The target is a YCII-related domain-containing protein, or possibly one domain of it: MTRFLITYHGMPYPEREVIEPLRRALREWTEKSLGSALVDFGTPLLLGGQLSDGQATDAVQIDGYTIIEARDLADARALLADHPYLARGGTIQINECVEL

The starting binder is a helical minibinder of 94 residues: GEEDEEDEEELERIKRAVRRLIKEAEEEGDYELAEALRELLEALENEPERRIIRRLARRYKEENDVEDEEGLEKIVWYVLFKMVFFYPGFLKAQ

Modelled complex:
Amino acid sequence: MTRFLITYHGMPYPEREVIEPLRRALREWTEKSLGSALVDFGTPLLLGGQLSDGQATDAVQIDGYTIIEARDLADARALLADHPYLARGGTIQINECVEL
Amino acid sequence: GEEDEEDEEELERIKRAVRRLIKEAEEEGDYELAEALRELLEALENEPERRIIRRLARRYKEENDVEDEEGLEKIVWYVLFKMVFFYPGFLKAQ
């Protein structure tokens, strides 16, 4: 089992009427798809800025993160494929945590 | 200190806005939203949720230069969205 850092980007702020349907969908996804693969549900994230010596890279807003376990990248992608964040126009980035 | 007093006053304004929005949701028959807003109101009274909400609200205000009641409602929606999607306590509340 390998850990993956999942980051969430780019979803437009939802209107009030979609907040509860999204909450239900996330609850269902967490129960049905994520299950025991969850390592750390994560927290909301606030962009704190960047430090660089020279030119910084373009800043990337990250809405939140999750850490999951999966056998490999293909399984991680399959687990996340129906995440409600995607249906709302968000992007999910998957980074493998290399074992030390 | 003085920053703590300003934060407390801002949180009290947010609580009032949440209470108003709960009433509006109930009047419209939107009871699921009203319940989510009640969970947010409760979270505003409890750590660590209160601290998290304060930081989210401050960031939105800074980025959007919010100073009026319409903007305060936008802060509530932003915070509710963030808590719903990225704070585990909001998935399992009843």
């Amino acid at each position: 089992m390998t850990r993956f850092l999942i980051t969430y980007h780019g979803m437009p702020y939802p209107e009030r009427e979609v907040i509860e349907p999204l909450r239900r969908a996330l609850r269902e996804w967490t129960e049905k798809s994520l299950g025991s693969a969850l390592v750390d549900f994560g927290t909301p994230l606030l962009l704190g800025g960047q430090l660089s010596d020279g030119q910084a890279t373009d800043a990337v807003q990250i809405d939140g993160y999750t850490i999951i376990e999966a056998r490999d990248l293909a399984d991680a992608r399959a687990l996340l494929a129906d995440h409600p964040y995607l249906a709302r126009g968000g992007t999910i980035q998957i980074n493998e945590c290399v074992e030390l | 200190g003085e920053e703590d007093e300003e934060d407390e006053e801002e949180l009290e304004r947010i609580k009032r806005a949440v209470r108003r929005l709960i009433k509006e949701a109930e009047e419209e028959g939107d009871y699921e939203l009203a319940e989510a807003l009640r969970e947010l109101l409760e979270a505003l009274e409890n750590e660590p949720e209160r601290r998290i909400i304060r930081r989210l609200a401050r960031r939105y205000k800074e980025e959007n230069d919010v100073e009026d009641e319409e903007g305060l409602e936008k802060i509530v929606w932003y915070v509710l969205f963030k808590m719903v999607f990225f704070y585990p306590g909001f998935l399992k509340a009843q």

The site combines a helical face of the target, running from R16 to T30, with strand residues Y8, D63 and G64 and several loops, which supply M11, Y13, P14 and the stretch from F41 to L47. The binder lays its fourth helix across this surface, with its second and third helices on the flanks and its fifth near target F41 and R27.

All structures and outcomes here are computational predictions, and none comes from an assay. Each variant is made from, and compared with, the baseline, the best design up to that point.

## Variant 1: positions 25, 82 and 85

Mutating A to K at position 25, K to L at position 82 and F to Y at position 85 makes predicted binding weaker. Binder K25 brings positive charge near target R16, which loses its salt bridge to binder E28. L82 gives up the lysine's salt bridge and backbone hydrogen bond with target D63. The new tyrosine reaches target R88 but leaves L26. Any of these could contribute.

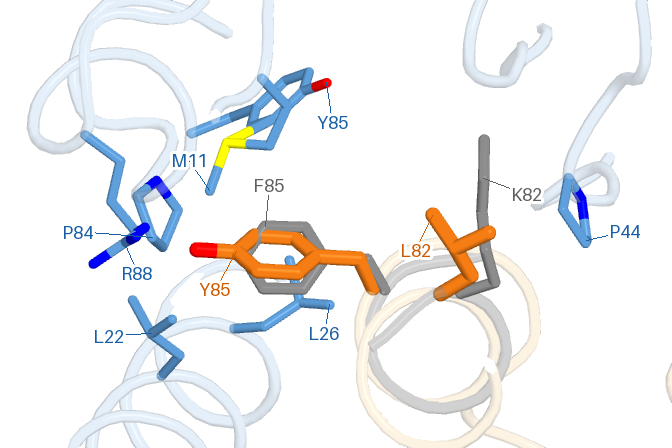
Binder mutations F85Y and K82L near target L22, L26, P44 and R88, with old side chains gray, new ones orange and target residues blue. Each close-up shows one of several predicted models, with close polar atoms joined by dashes; the text follows the consensus of the predictions, so the two can differ.

## Variant 2: position 32

E to D at position 32, in the second helix, is predicted to be tolerated. The shorter acid keeps the salt bridge to target R24 and still touches target E20, without the close approach of like charges. The calculation finds little to choose between them, so the baseline stays.

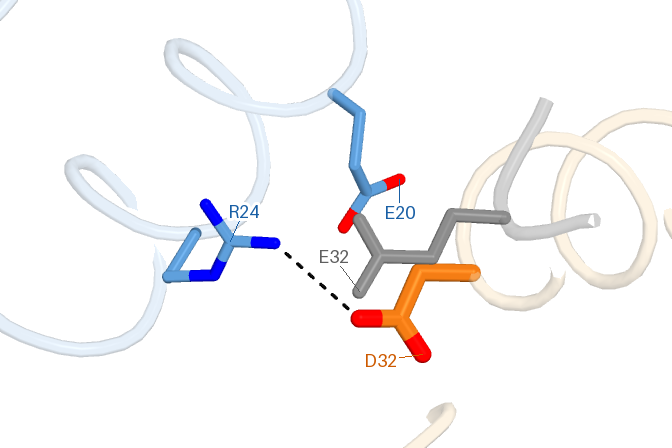
Binder mutation E32D with target E20 and R24.

## Variant 3: positions 32, 39 and 90

With E to M at position 32, E to L at position 39 and F to M at position 90, predicted binding is essentially unchanged. The binder loses its salt bridges to target R24 and R23, suggesting that these ion pairs add little net benefit, as is common where water competes. Binder M90 keeps the hydrogen bond to R23, which uses its backbone.

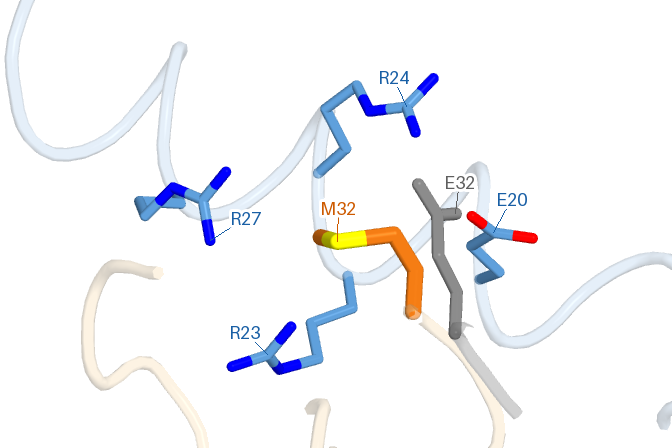
Binder mutation E32M among target E20, R23, R24 and R27.

## Variant 4: positions 55, 59 and 91

The calculation is indifferent to R to L at position 55, R to F at position 59 and L to W at position 91. Binder F59 still lies against target L46 but cannot form the arginine's hydrogen bond to the L47 backbone, while position 55 only grazes L46 either way. Binder W91 rests on target R27 instead of L26 and F41, so its bulk seems merely to exchange one contact surface for another.

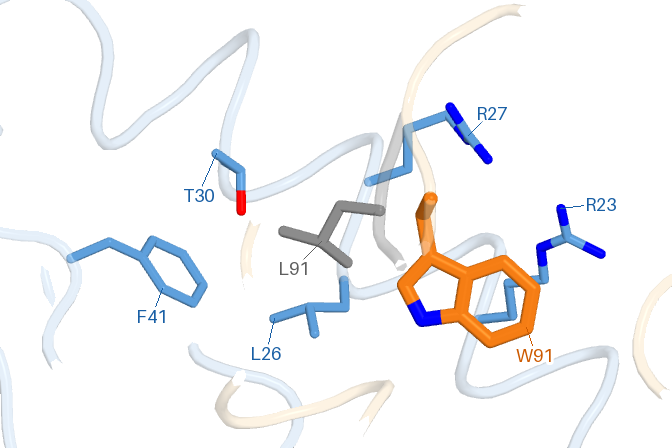
Binder mutation L91W beside target L26, R27 and F41.

## Variant 5: position 78

Y to F at position 78, in the fourth helix, leaves predicted binding about the same. Either ring packs against target Y13, so the binder's hydroxyl appears dispensable. The starting design remains the baseline.

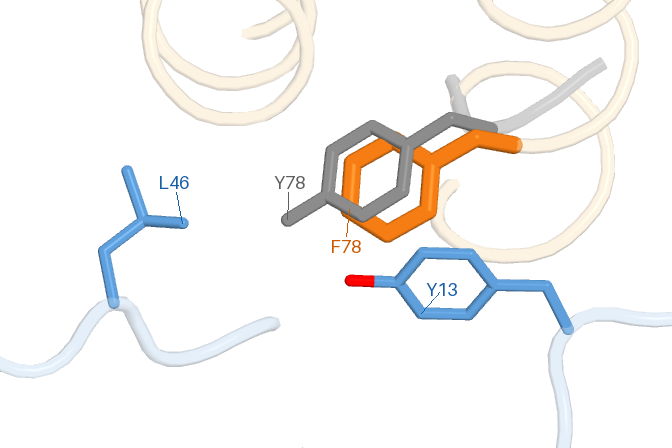
Binder mutation Y78F with target Y13 and L46.

## Variant 6: positions 85, 86 and 90

Combining F to I at position 85, F to L at position 86 and F to M at position 90 is predicted to diminish binding. Binder I85 no longer reaches target L26, and L86 loses target G64 and Y85. M90 has no lasting contact here, but it was tolerated in variant 3. Suspicion therefore falls on positions 85 and 86, where smaller aliphatic groups probably fill less space than the rings.

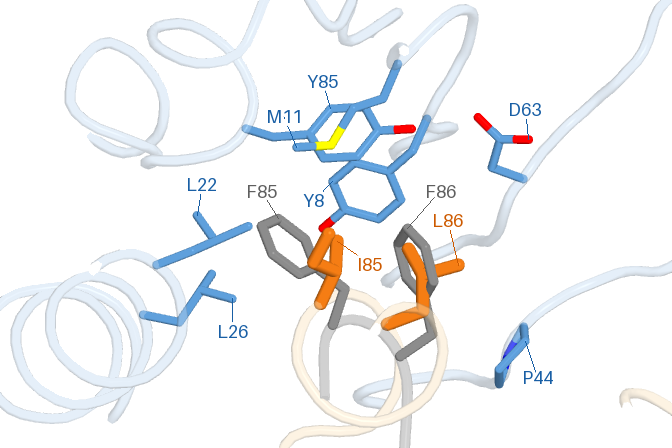
Binder mutations F86L and F85I among target Y8, L22, L26, P44 and Y85.

## Variant 7: positions 77, 78 and 92

Together, W to Y at position 77, Y to I at position 78 and K to M at position 92 are predicted to boost binding. Binder Y77 keeps the packing on target R16 and I19 and adds a hydrogen bond to R16, while I78 still meets target Y13. M92 settles against target R27, where lysine made no lasting contact and may have been repelled. The credit cannot be divided, and all three mutations enter the baseline.

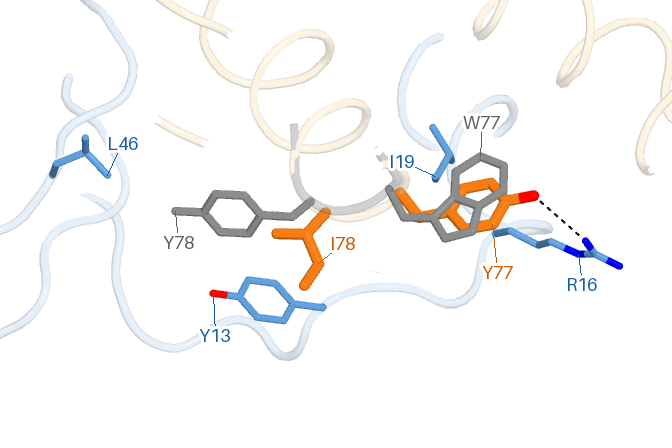
Binder mutations W77Y and Y78I with target Y13, R16, I19 and L46.

## Variant 8: position 91

L to A at position 91 is favored by the calculation. Alanine gives up packing on target L26 and R27 but retains F41 and the backbone hydrogen bond to R27. Meanwhile binder F81 and V84 gain contact with target I19, and a backbone hydrogen bond to R27 shifts from binder A93 to F90. The smaller residue may let neighboring helices seat differently. A91 is carried forward.

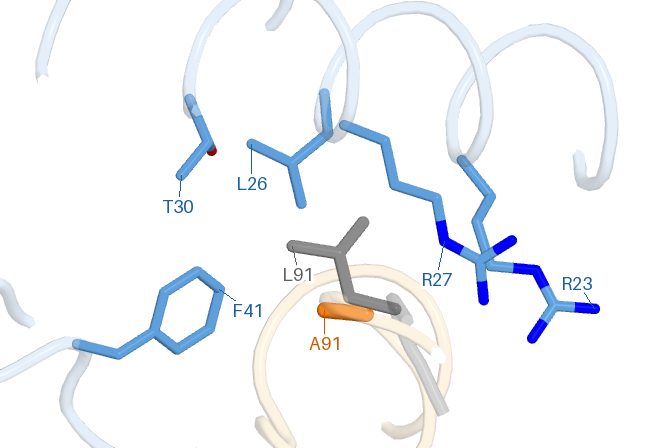
Binder mutation L91A beside target L26, R27 and F41.

## Variant 9: positions 32, 36 and 91

Predicted binding holds level with E to L at position 32, A to I at position 36 and A to L at position 91. Binder L32 forfeits the salt bridge to target R24, I36 contacts target I19 and R23 instead of E20, and L91 regains L26. Since leucine at 91 was less favorable on its own, the other mutations may offset it. The baseline keeps A91.

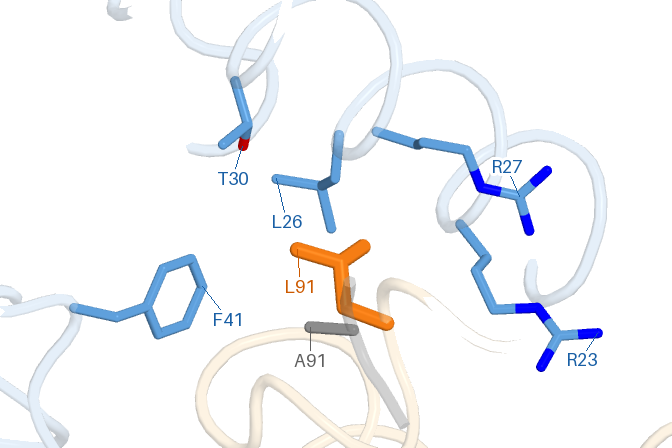
Binder mutation A91L among target R23, L26, R27 and F41.

## Variant 10: positions 28, 85 and 91

E to F at position 28, F to H at position 85 and A to E at position 91 are predicted to be severely damaging. No reliable bound arrangement emerges, so only the old contacts offer clues. Binder E28 paired with target R16, F85 nestled among target L22, L26, H83, P84 and Y85, and A91 touched F41. Polar groups at the latter two positions plausibly suit those largely nonpolar surroundings poorly.

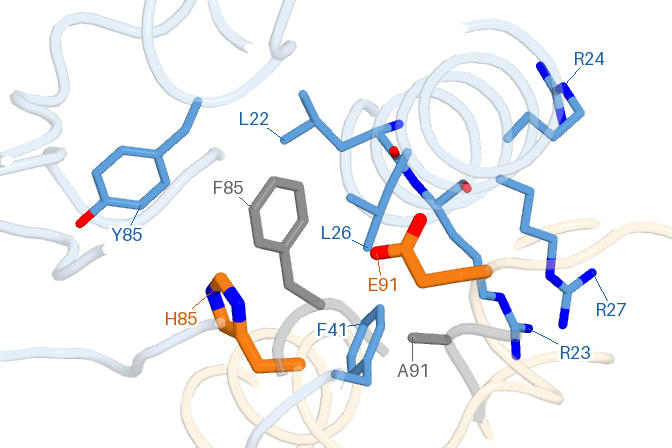
Binder mutations F85H and A91E, laid onto the earlier design's pose, near target L22, L26, R27, F41 and Y85.

## Variant 11: positions 81, 82 and 88

A design with F to Y at position 81, K to V at position 82 and P to M at position 88 is expected to be a weaker binder. Its Y81 gains a hydrogen bond to target R88 but loses I19. V82 trades the salt bridge with target D63 for packing on M11 and P44, and M88 touches F41 as proline did. Losing the lysine is a possible cause shared with variant 1, though neither isolates it.

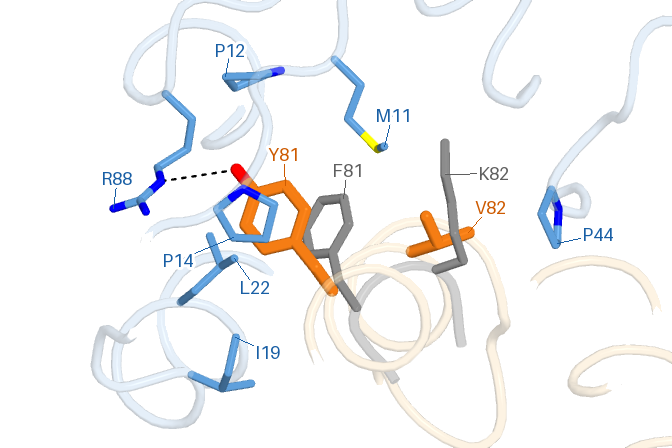
Binder mutations F81Y and K82V near target M11, I19, P44 and R88.

## Variant 12: positions 80, 86 and 88

Predicted binding is far weaker after L to E at position 80, F to H at position 86 and P to A at position 88. The complex cannot be modelled with confidence. In the baseline, binder L80 covers target I19, F86 sits among target Y8, P44, D63, G64 and Y85, and P88 meets F41. Burying an acid or a polar ring at such contacts would probably be costly.

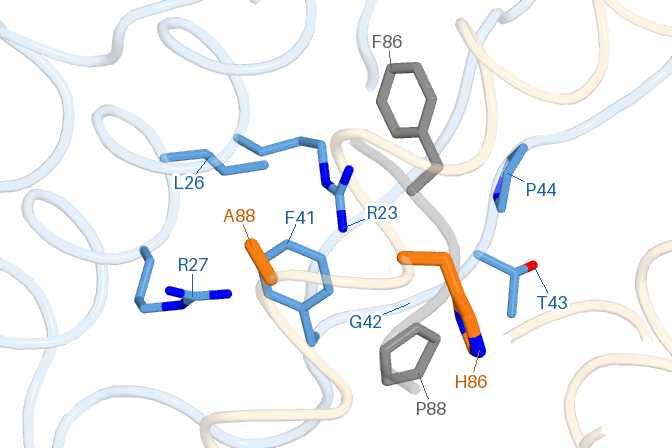
Binder mutations F86H and P88A near target F41, G42, T43 and P44.

## Variant 13: positions 28, 78 and 86

The calculation strongly disfavors E to Y at position 28, I to L at position 78 and F to T at position 86. Binder L78 preserves the contact with target Y13, but Y28 only brushes R16, with no salt bridge. T86 keeps target P44 and D63 while falling short of Y8, G64 and Y85. A partly emptied pocket is a likely cause, and the lost ion pair may add to it.

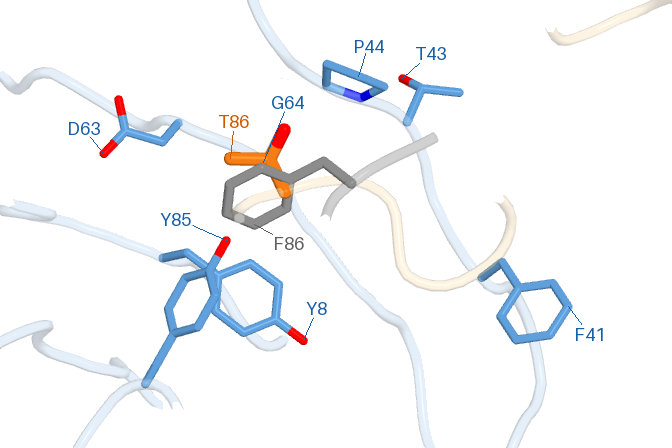
Binder mutation F86T among target Y8, P44, D63, G64 and Y85.

## Variant 14: positions 28, 56 and 84

E to K at position 28, L to K at position 56 and V to M at position 84 are predicted to diminish binding sharply. The model yields no trustworthy placement of the binder. Judging from the baseline, K28 would face like-charged target R16, K56 would put charge against target L46, and M84 might crowd target I19 and R23.

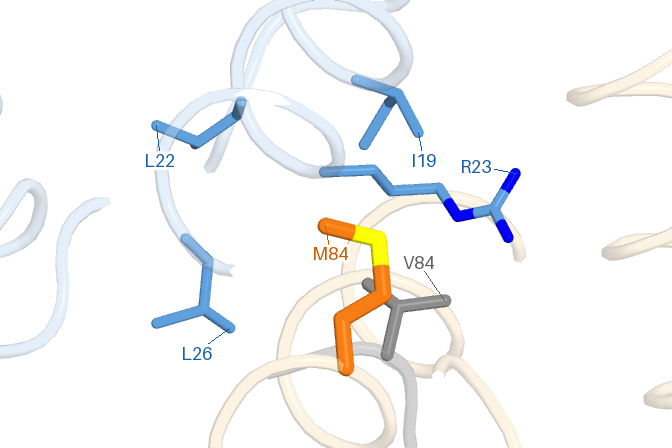
Binder mutation V84M with target I19, L22, R23 and L26.

## Variant 15: positions 55, 56 and 86

With R to A at position 55, L to V at position 56 and F to N at position 86, the design is expected to be a much weaker binder. Position 55 remains marginal, and binder V56 only skims target P44 and L46. N86, like threonine, loses target Y8, G64 and Y85. Binder E28 is retained this time, which strengthens the inference that the ring at 86 matters.

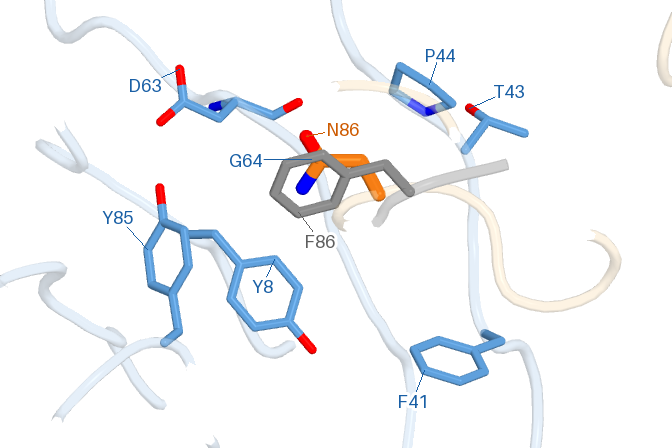
Binder mutation F86N among target Y8, P44, D63, G64 and Y85.

## Variant 16: positions 54, 78 and 89

R to N at position 54, I to W at position 78 and G to P at position 89 are predicted to be advantageous. Binder W78 packs on target Y13, which also gains packing from binder Y60 and a backbone hydrogen bond from K74. Binder K82 swaps its salt bridge with target D63 for a hydrogen bond to that residue's backbone. Neither N54 nor P89 makes lasting contact, although proline could stiffen the fifth helix. Better enclosure of Y13 is a plausible, unisolated explanation, and all three mutations are kept.

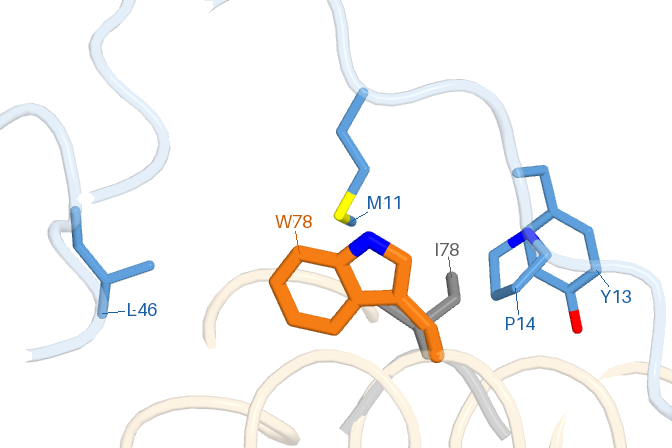
Binder mutation I78W with target M11, Y13, P14 and L46.

## What the predictions favor

Variant 16 is the best design overall, with a confidently modelled interface and far stronger predicted binding than the start. It carries N54, Y77, W78, P89, A91 and M92: GEEDEEDEEELERIKRAVRRLIKEAEEEGDYELAEALRELLEALENEPERRIINRLARRYKEENDVEDEEGLEKIVYWVLFKMVFFYPPFAMAQ

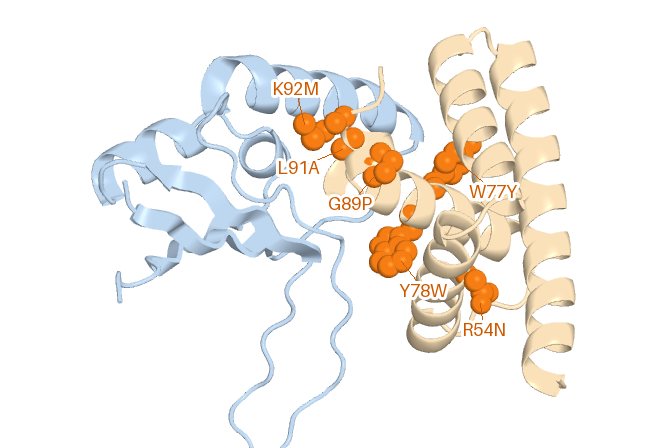
The final complex, with the target pale blue, the binder pale orange and side chains that differ from the start as orange spheres.

The predictions favor a hydrophobic fourth helix, with F86 against target Y8, P44 and Y85, F85 against L22 and L26, and F81, L80 and V84 around I19. Every variant replacing F85 or F86 fares worse, though always alongside other mutations. Target Y13 accepts several nonpolar partners at binder position 78, with tryptophan in the best design. Binder Y77 suits target R16 and I19, and L56 covers target L46. Near target F41, alanine is favored over leucine at binder position 91, the only gain traced to a single mutation.

Among charged residues, the calculations support keeping binder E28 opposite target R16 and K82 beside D63, while the salt bridges from positions 32 and 39 appear expendable. The mutations to avoid are those that shrink or add polarity to the rings at 85 and 86, put charge on hydrophobic contacts, or bring lysine close to target R16.